Nanobody designs against a PadR transcription regulator domain

The target is a PadR N-terminal domain-containing transcription regulator from Planctomycetota.

Target sequence: MNLQNWETQLRKGLLEIVILNFLRKGRSHGYEMVRVLKGIEGLEMREGNIYPILSRLQSDGLVSSTTESSQDGPPRKYFELTAKGNSALAEMNAHWDKIVLSIERVRGK

Starting nanobody, numbered sequentially along the chain: EVQLVESGGGLVQAGESLRLSCAASGSIADMDMVGWYRQPPGKQREGVAAIYLGGEKVYAESVKGRFAISKANAKNTVYLQMNSLRPEDTAVYYCKVERGDDKYWGQGTQVTVSS

The predicted pose of the binder on its target:
């Protein structure tokens, strides 16, 4: 098994719950998420990875976007959780907590 | 500090194309935003197109489908391809880049579209 490939597959599965938890704190521009996530060790993202994920979350009805005009600049897009997204995230976080405990039971031996 | 120099402006007839370039004196790869603004005669400056960190491109409604923004990080250059130009696209075009509270502007290049 290629360790780098294993890490890539693991990260793919985690980025959705990471982005949804980020948006739980409030609506955000995509570039703000890119900058914050680039600074988090272990969640390293290749440039541009966040926008395909946001698009998929939007297609699934978990996230919505609003384009707002700025008097001083080009339009900016904000992302935020929908009601469906908040509900799904609560379930995802609960499931994540169970997975973490299960893995630790196996590792702690 | 980043200095920006625009080029590629000029006089063209309606329906023609122009390509603007904005050369930066430093890296543009980690900017929050790189973009183009324009100031039509007697009007306020307005945003035209931008690329945000992570690659999202945004356009003013009036230019969607006609203008295309791009950048070459290795050359520290931002481009604006302007197709199907109209007289109302006549303006001074400015390049801008942002990182946090730091904002840098070019001096502008004139684009004039005759009918």
């Amino acid at each position: 098994m290629n360790l780098q490939n294993w890490e890539t597959q693991l990260r793919k599965g985690l980025l959705e719950i990471v982005i949804l938890n980020f948006l739980r704190k409030g609506r955000s521009h995509g570039y703000e998420m890119v900058r914050v996530l680039k600074g988090i060790e272990g969640l390293e993202m290749r440039e541009g990875n966040i926008y395909p994920i946001l698009s998929r979350l939007q297609s699934d009805g978990l996230v919505s976007s609003t384009t707002e005009s700025s008097q001083d600049g080009p339009p900016r897009k904000y992302f935020e959780l929908t009601a469906k997204g908040n509900s799904a995230l609560a379930e995802m976080n609960a499931h994540w907590d169970k997975i973490v405990l299960s893995i630790e039971r196996v590792r702690g031996k | 500090e980043v200095q920006l120099v625009e080029s590629g402006g000029g006089l063209v007839q309606a329906g023609e194309s122009l390509r603007l370039s904005c050369a930066a004196s430093g890296s543009i790869a980690d900017m929050d935003m790189v973009g183009w603004y324009r100031q039509p005669p007697g009007k306020q400056r307005e945003g035209v197109a931008a690329i945000y960190l992570g690659g999202e491109k945004v356009y003013a409604e009036s230019v969607k489908g006609r203008f295309a923004i791009s950048k070459a990080n290795a050359k520290n250059t931002v481009y604006l391809q302007m197709n199907s130009l109209r007289p109302e696209d006549t303006a001074v075009y400015y390049c801008k880049v942002e990182r946090g509270d730091d904002k840098y502007w070019g001096q502008g290049t004139q684009v004039t579209v005759s009918s």

All structures and binding effects here are computed, not measured.

Design 1. When you put phenylalanine in place of the binder's Tyr59, predicted affinity holds about level. This CDR2 tyrosine only grazes the target's Pro75, and phenylalanine makes no lasting contact, so the hydroxyl seems to matter little. The starting sequence remains the parent, the design that the next replacements are made on.

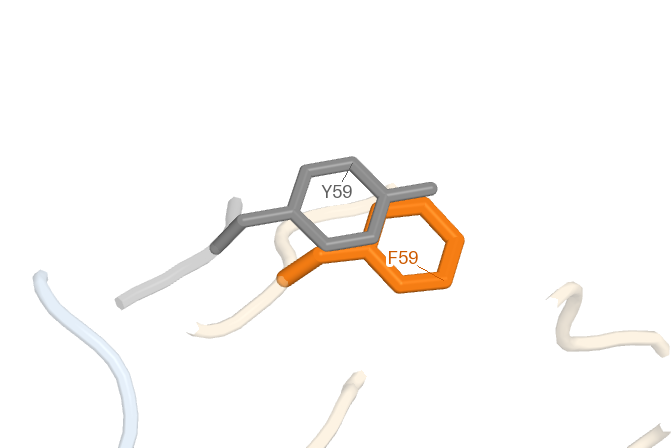
Phenylalanine in place of binder Tyr59, with old side chains gray, new ones orange and target residues blue, though none is near enough to draw here. These views use one predicted model apiece and draw its polar contacts as dashes; some don't hold up in repeat predictions, and the text doesn't count them.

Design 2. Glutamate in place of Val58, alanine in place of Glu98 and tryptophan in place of Arg99 together weaken predicted binding severely, leaving no reliable pose. In the parent, Val58 brushes the target's Pro75, while in CDR3 Glu98 forms a salt bridge with target Arg76 and Arg99 lies near the like-charged Arg35. Losing the bridge could outweigh any relief from repulsion, but the three effects cannot be separated.

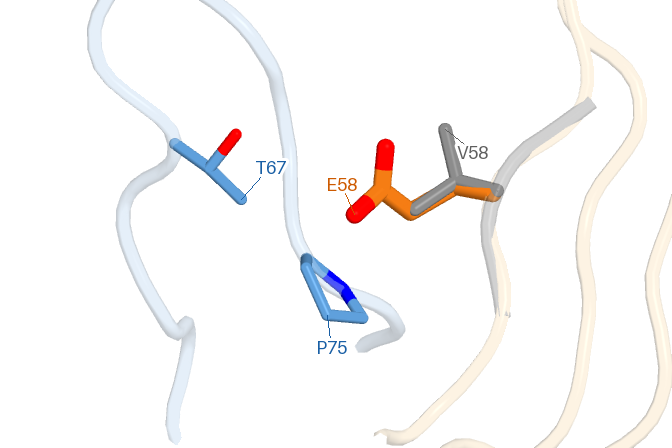
Glutamate in place of Val58, laid onto the parent's pose beside target Thr67 and Pro75.

Design 3. With valine in place of Gly55 in CDR2, predicted binding improves. Glycine hardly reaches Tyr51 on a target helix, whereas valine packs against it, plausibly giving the ring a nonpolar partner. The pose also shifts. The binder's Asp30 loses its salt bridges to Arg35 and Lys38, its Asp32 and Gln44 gain hydrogen bonds to Tyr31 and Gln71 respectively, and its Met33 settles on Pro74. This becomes the parent.

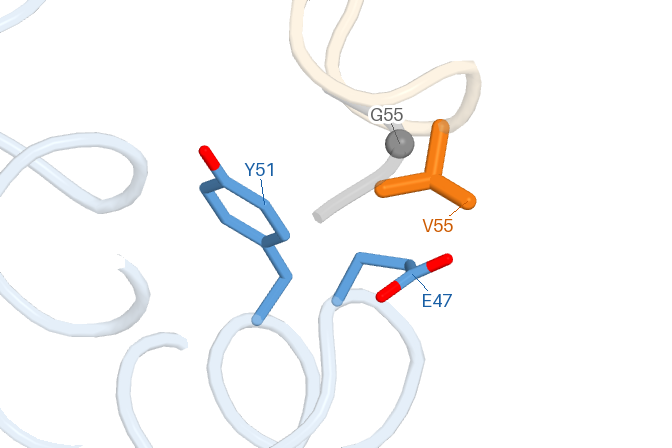
Valine in place of Gly55, with target Glu47 and Tyr51.

Design 4. Tryptophan in place of Val58 puts predicted binding far below the parent's. In the shifted pose, the valine lies against the target's Pro75, Arg76 and Lys77, where a loop runs into a strand. With tryptophan no convincing complex emerges, probably because the indole is too bulky for that spot.

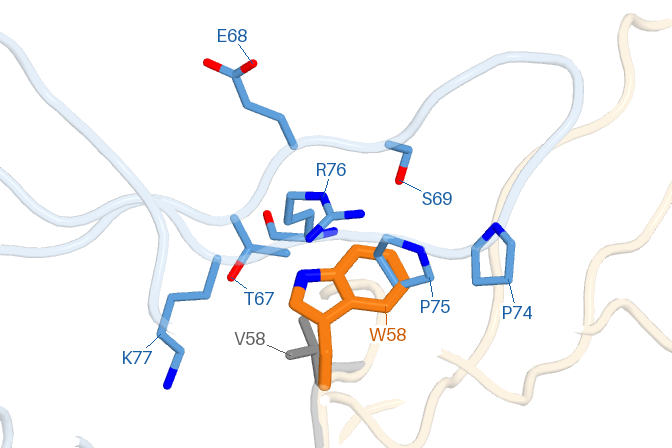
Tryptophan in place of Val58, laid onto the parent's pose near target Thr67, Pro75, Arg76 and Lys77.

Design 5. When you put serine in place of Tyr52, alanine in place of Val58 and leucine in place of Tyr59, predicted affinity falls steeply and the pose becomes uncertain. The parent's Tyr52, also in CDR2, hydrogen-bonds to the backbone of target Pro75 and packs against Pro75 and Arg76. Shrinking both it and Val58 likely strips much of the cover from this stretch, though no single replacement can be blamed.

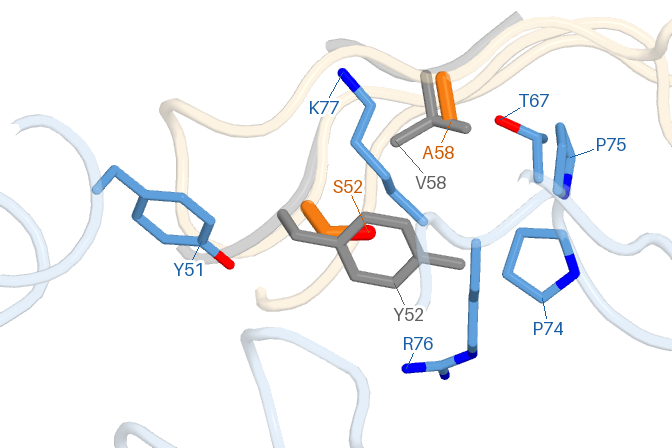
Serine in place of Tyr52 and alanine in place of Val58, with target Pro74, Pro75, Arg76 and Lys77.

Design 6. Aspartate in place of Tyr52, glutamate in place of Val58 and valine in place of Tyr59 leave predicted binding much weaker, with no dependable pose. Acids might seem suited to the target's Arg76 and Lys77, but the parent packs against these residues with uncharged side chains. Carboxylates are costly to bury and may be poor substitutes.

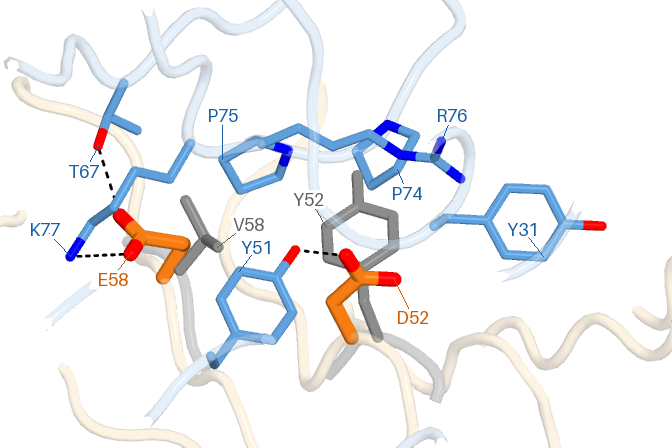
Aspartate in place of Tyr52 and glutamate in place of Val58, with target Pro75, Arg76 and Lys77.

Design 7. With serine in place of Asp101, predicted binding holds steady. Neither side chain keeps a contact with the target from this CDR3 position. Contacts elsewhere around the target's Asp72, Pro74 and Pro75 rearrange with little net effect, and the parent keeps its aspartate.

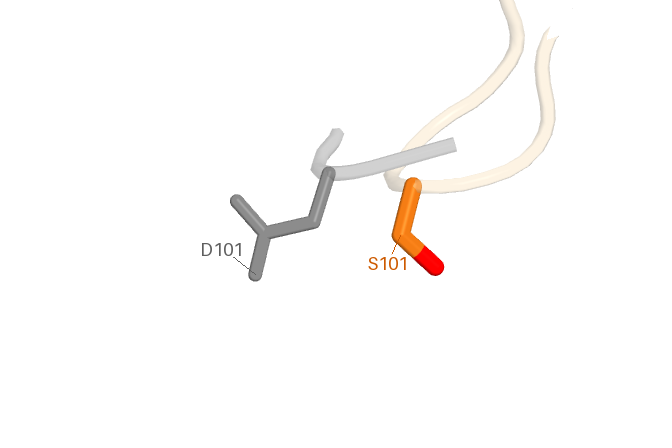
Serine in place of Asp101, with no target residue near enough to draw.

Design 8. Arginine in place of Tyr52, alanine in place of Leu53 and glutamate in place of Gly100 rank far below the parent in predicted binding. No trustworthy pose remains. Leu53 normally packs against the target's Tyr31, Val34 and Glu47, which alanine is probably too short to do, and arginine would bring positive charge beside target Arg76. Gly100 only skims Tyr31. Any of the three could contribute.

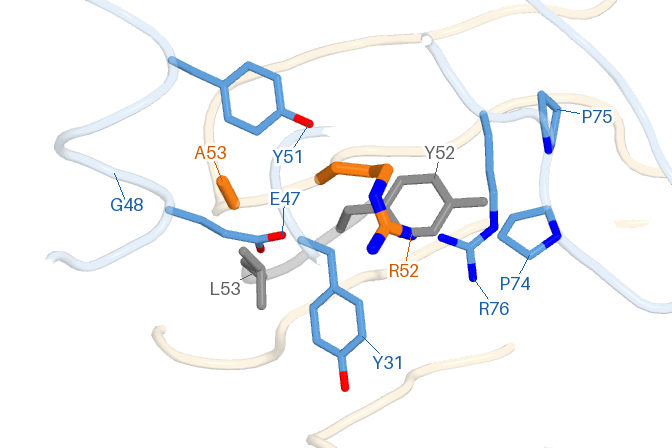
Arginine in place of Tyr52 and alanine in place of Leu53, with target Tyr31, Glu47, Pro75 and Arg76.

Design 9. When you put methionine in place of Glu56 in CDR2, predicted affinity drops sharply and the binder finds no settled pose. The glutamate both packs against the target's Tyr51 and hydrogen-bonds to it. Methionine has similar reach but is a poor acceptor, which suggests that the polar tip matters.

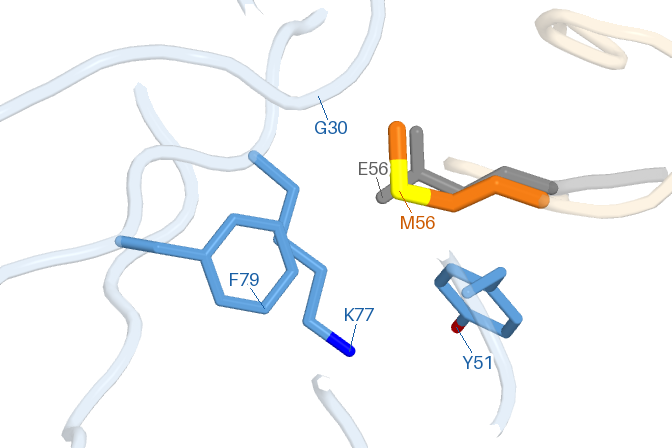
Methionine in place of Glu56, with target Tyr51, Lys77 and Phe79.

Design 10. Histidine in place of Asp32, glutamate in place of Tyr59 and serine in place of Lys96 together strengthen predicted binding. In CDR1, His32 still packs on the target's Tyr31 but lacks the aspartate's hydrogen bond. Position 59 stays at the fringe, and Ser96 gives up the lysine's contact with Pro74 and its bond to the Asp72 backbone. The binder's Tyr37 and Tyr52 now pack on Pro74. These contacts do not clearly explain the gain or single out its source, and all three replacements pass into the new parent.

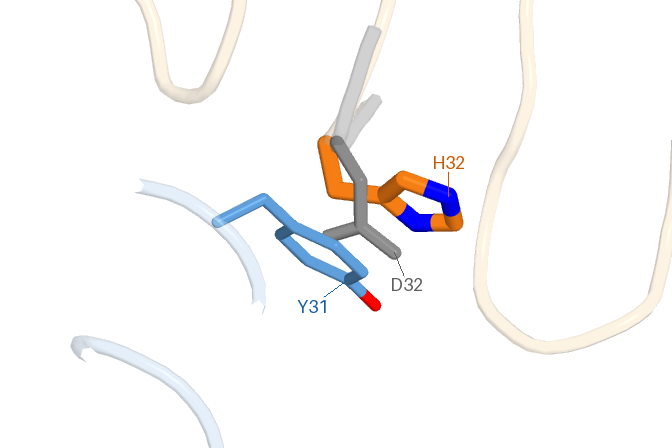
Histidine in place of Asp32, with target Tyr31.

Design 11. With histidine in place of Glu59, predicted binding is essentially unchanged. Both residues only brush the target's Thr67 and Pro75, so the negative charge appears dispensable. Glu59 stays in the parent.

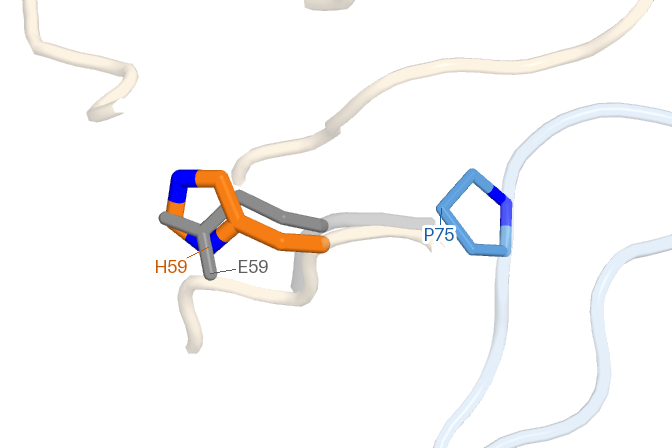
Histidine in place of Glu59, with target Pro75.

Design 12. Leucine in place of Tyr52 lands far below the parent in predicted binding. It still packs against target Arg76 but loses the contact with Pro74 and the hydrogen bond to the Pro75 backbone. A new salt bridge from the binder's Glu56 to Lys77 does not compensate. Hydrophobicity alone seems insufficient here, without a ring or a donor.

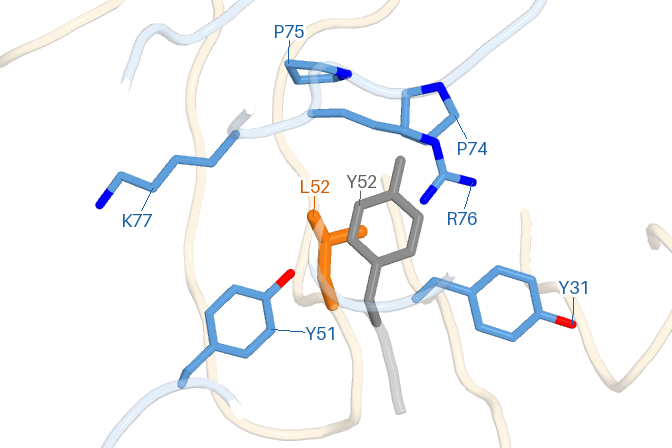
Leucine in place of Tyr52, with target Pro74, Pro75 and Arg76.

Design 13. When you put histidine in place of Val55, asparagine in place of Val58 and serine in place of Glu59, predicted affinity falls a long way. His55 keeps the packing on target Glu47 and Tyr51, and Ser59 stays peripheral. Asn58 keeps the valine's contacts, adds Thr67 and hydrogen-bonds to the Pro75 backbone, while the binder's Tyr52 trades that same bond for others to Arg76 and the Pro74 backbone. The contacts give no clear explanation, though burying more polar groups may carry a cost.

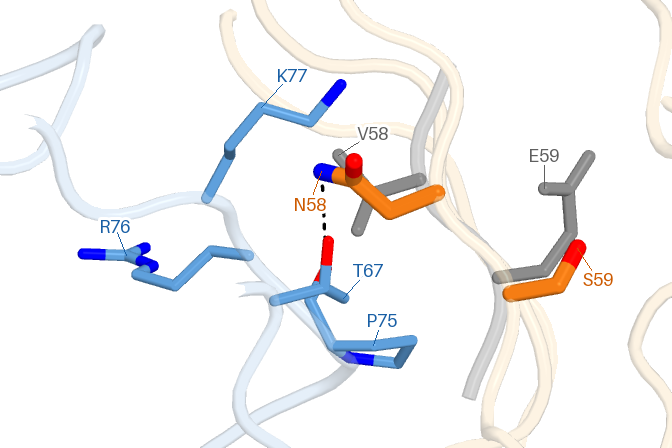
Asparagine in place of Val58 and serine in place of Glu59, with target Thr67, Pro75, Arg76 and Lys77.

Design 14. Leucine in place of Glu59 preserves predicted binding. Like the glutamate, it makes only glancing contact with the target's Thr67 and Pro75, so extra hydrophobic surface probably has little to work against. The parent is unchanged.

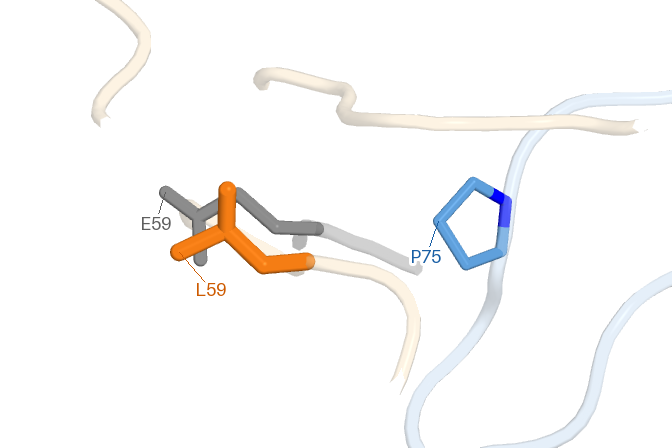
Leucine in place of Glu59, with target Pro75.

Design 15. With isoleucine in place of Leu53, leucine in place of Val55 and proline in place of Val58, predicted binding deteriorates badly and no credible pose is found. All three remain nonpolar, but altered branching could spoil the fit around the target's Tyr31, Val34 and Tyr51. Proline could also distort the binder's backbone opposite Pro75 to Lys77.

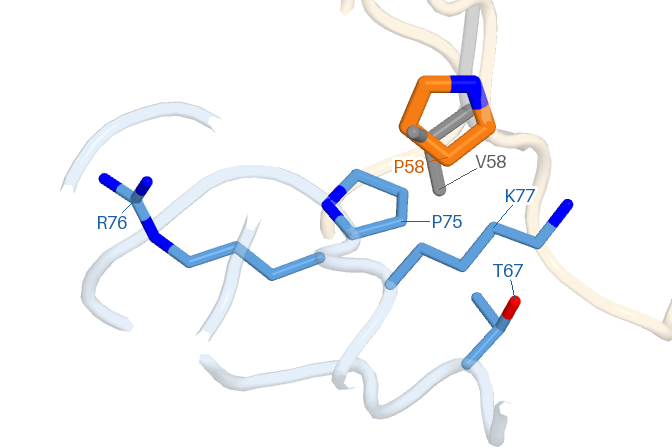
Proline in place of Val58, with target Thr67, Pro75, Arg76 and Lys77.

Design 16. Tryptophan in place of Tyr52 lifts predicted binding above the parent's. It retains the packing on target Pro74 and Arg76 and the hydrogen bond to the Pro75 backbone, and it also reaches Tyr31. The indole offers the ring and donor that leucine lacks, and its breadth plausibly lets it span loop and helix. This replacement is kept.

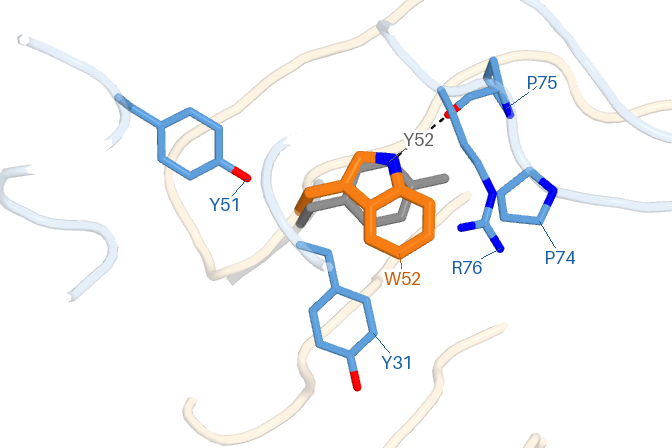
Tryptophan in place of Tyr52, with target Tyr31, Pro74, Pro75 and Arg76.

Design 16 is the best overall, carrying His32, Trp52, Val55, Glu59 and Ser96. Its predicted binding is far better than the starting nanobody's, with moderate confidence in the modelled interface.

Final sequence: EVQLVESGGGLVQAGESLRLSCAASGSIADMHMVGWYRQPPGKQREGVAAIWLGVEKVEAESVKGRFAISKANAKNTVYLQMNSLRPEDTAVYYCSVERGDDKYWGQGTQVTVSS

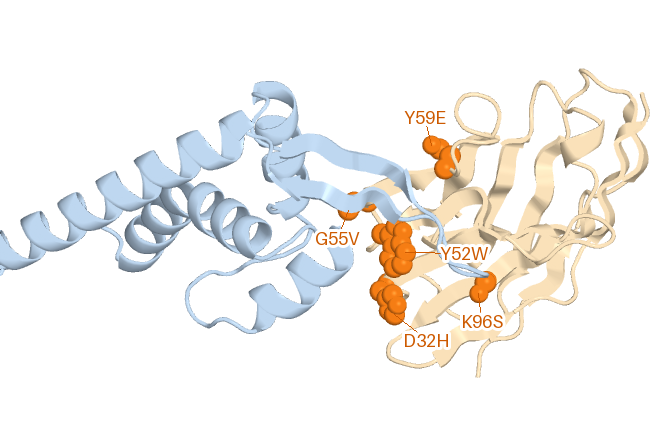
The final complex, with the target pale blue, the binder pale orange and side chains that differ from the start as orange spheres.

The predictions favor a binder that covers both the target's helical patch of Tyr31, Val34 and Tyr51 and its stretch from Gln71 to Arg76. CDR2 carries most of this interface. Binder position 52 does best with a large aromatic that can donate a hydrogen bond, tryptophan ahead of tyrosine. Target Tyr51 is well served by valine at 55 and the hydrogen-bonding glutamate at 56. Leu53 and Val58 are worth keeping as nonpolar packing residues, although only tryptophan at 58 is tested alone. Around them, the binder's His32 rests on Tyr31, Met33 and Tyr37 on Pro74, and Gln44 bonds to Gln71.

Positions 59 and 101 tolerate the single replacements tried. The predictions argue against leucine at 52, methionine at 56 and great bulk at 58, and against changing several of the CDR2 packing residues at once.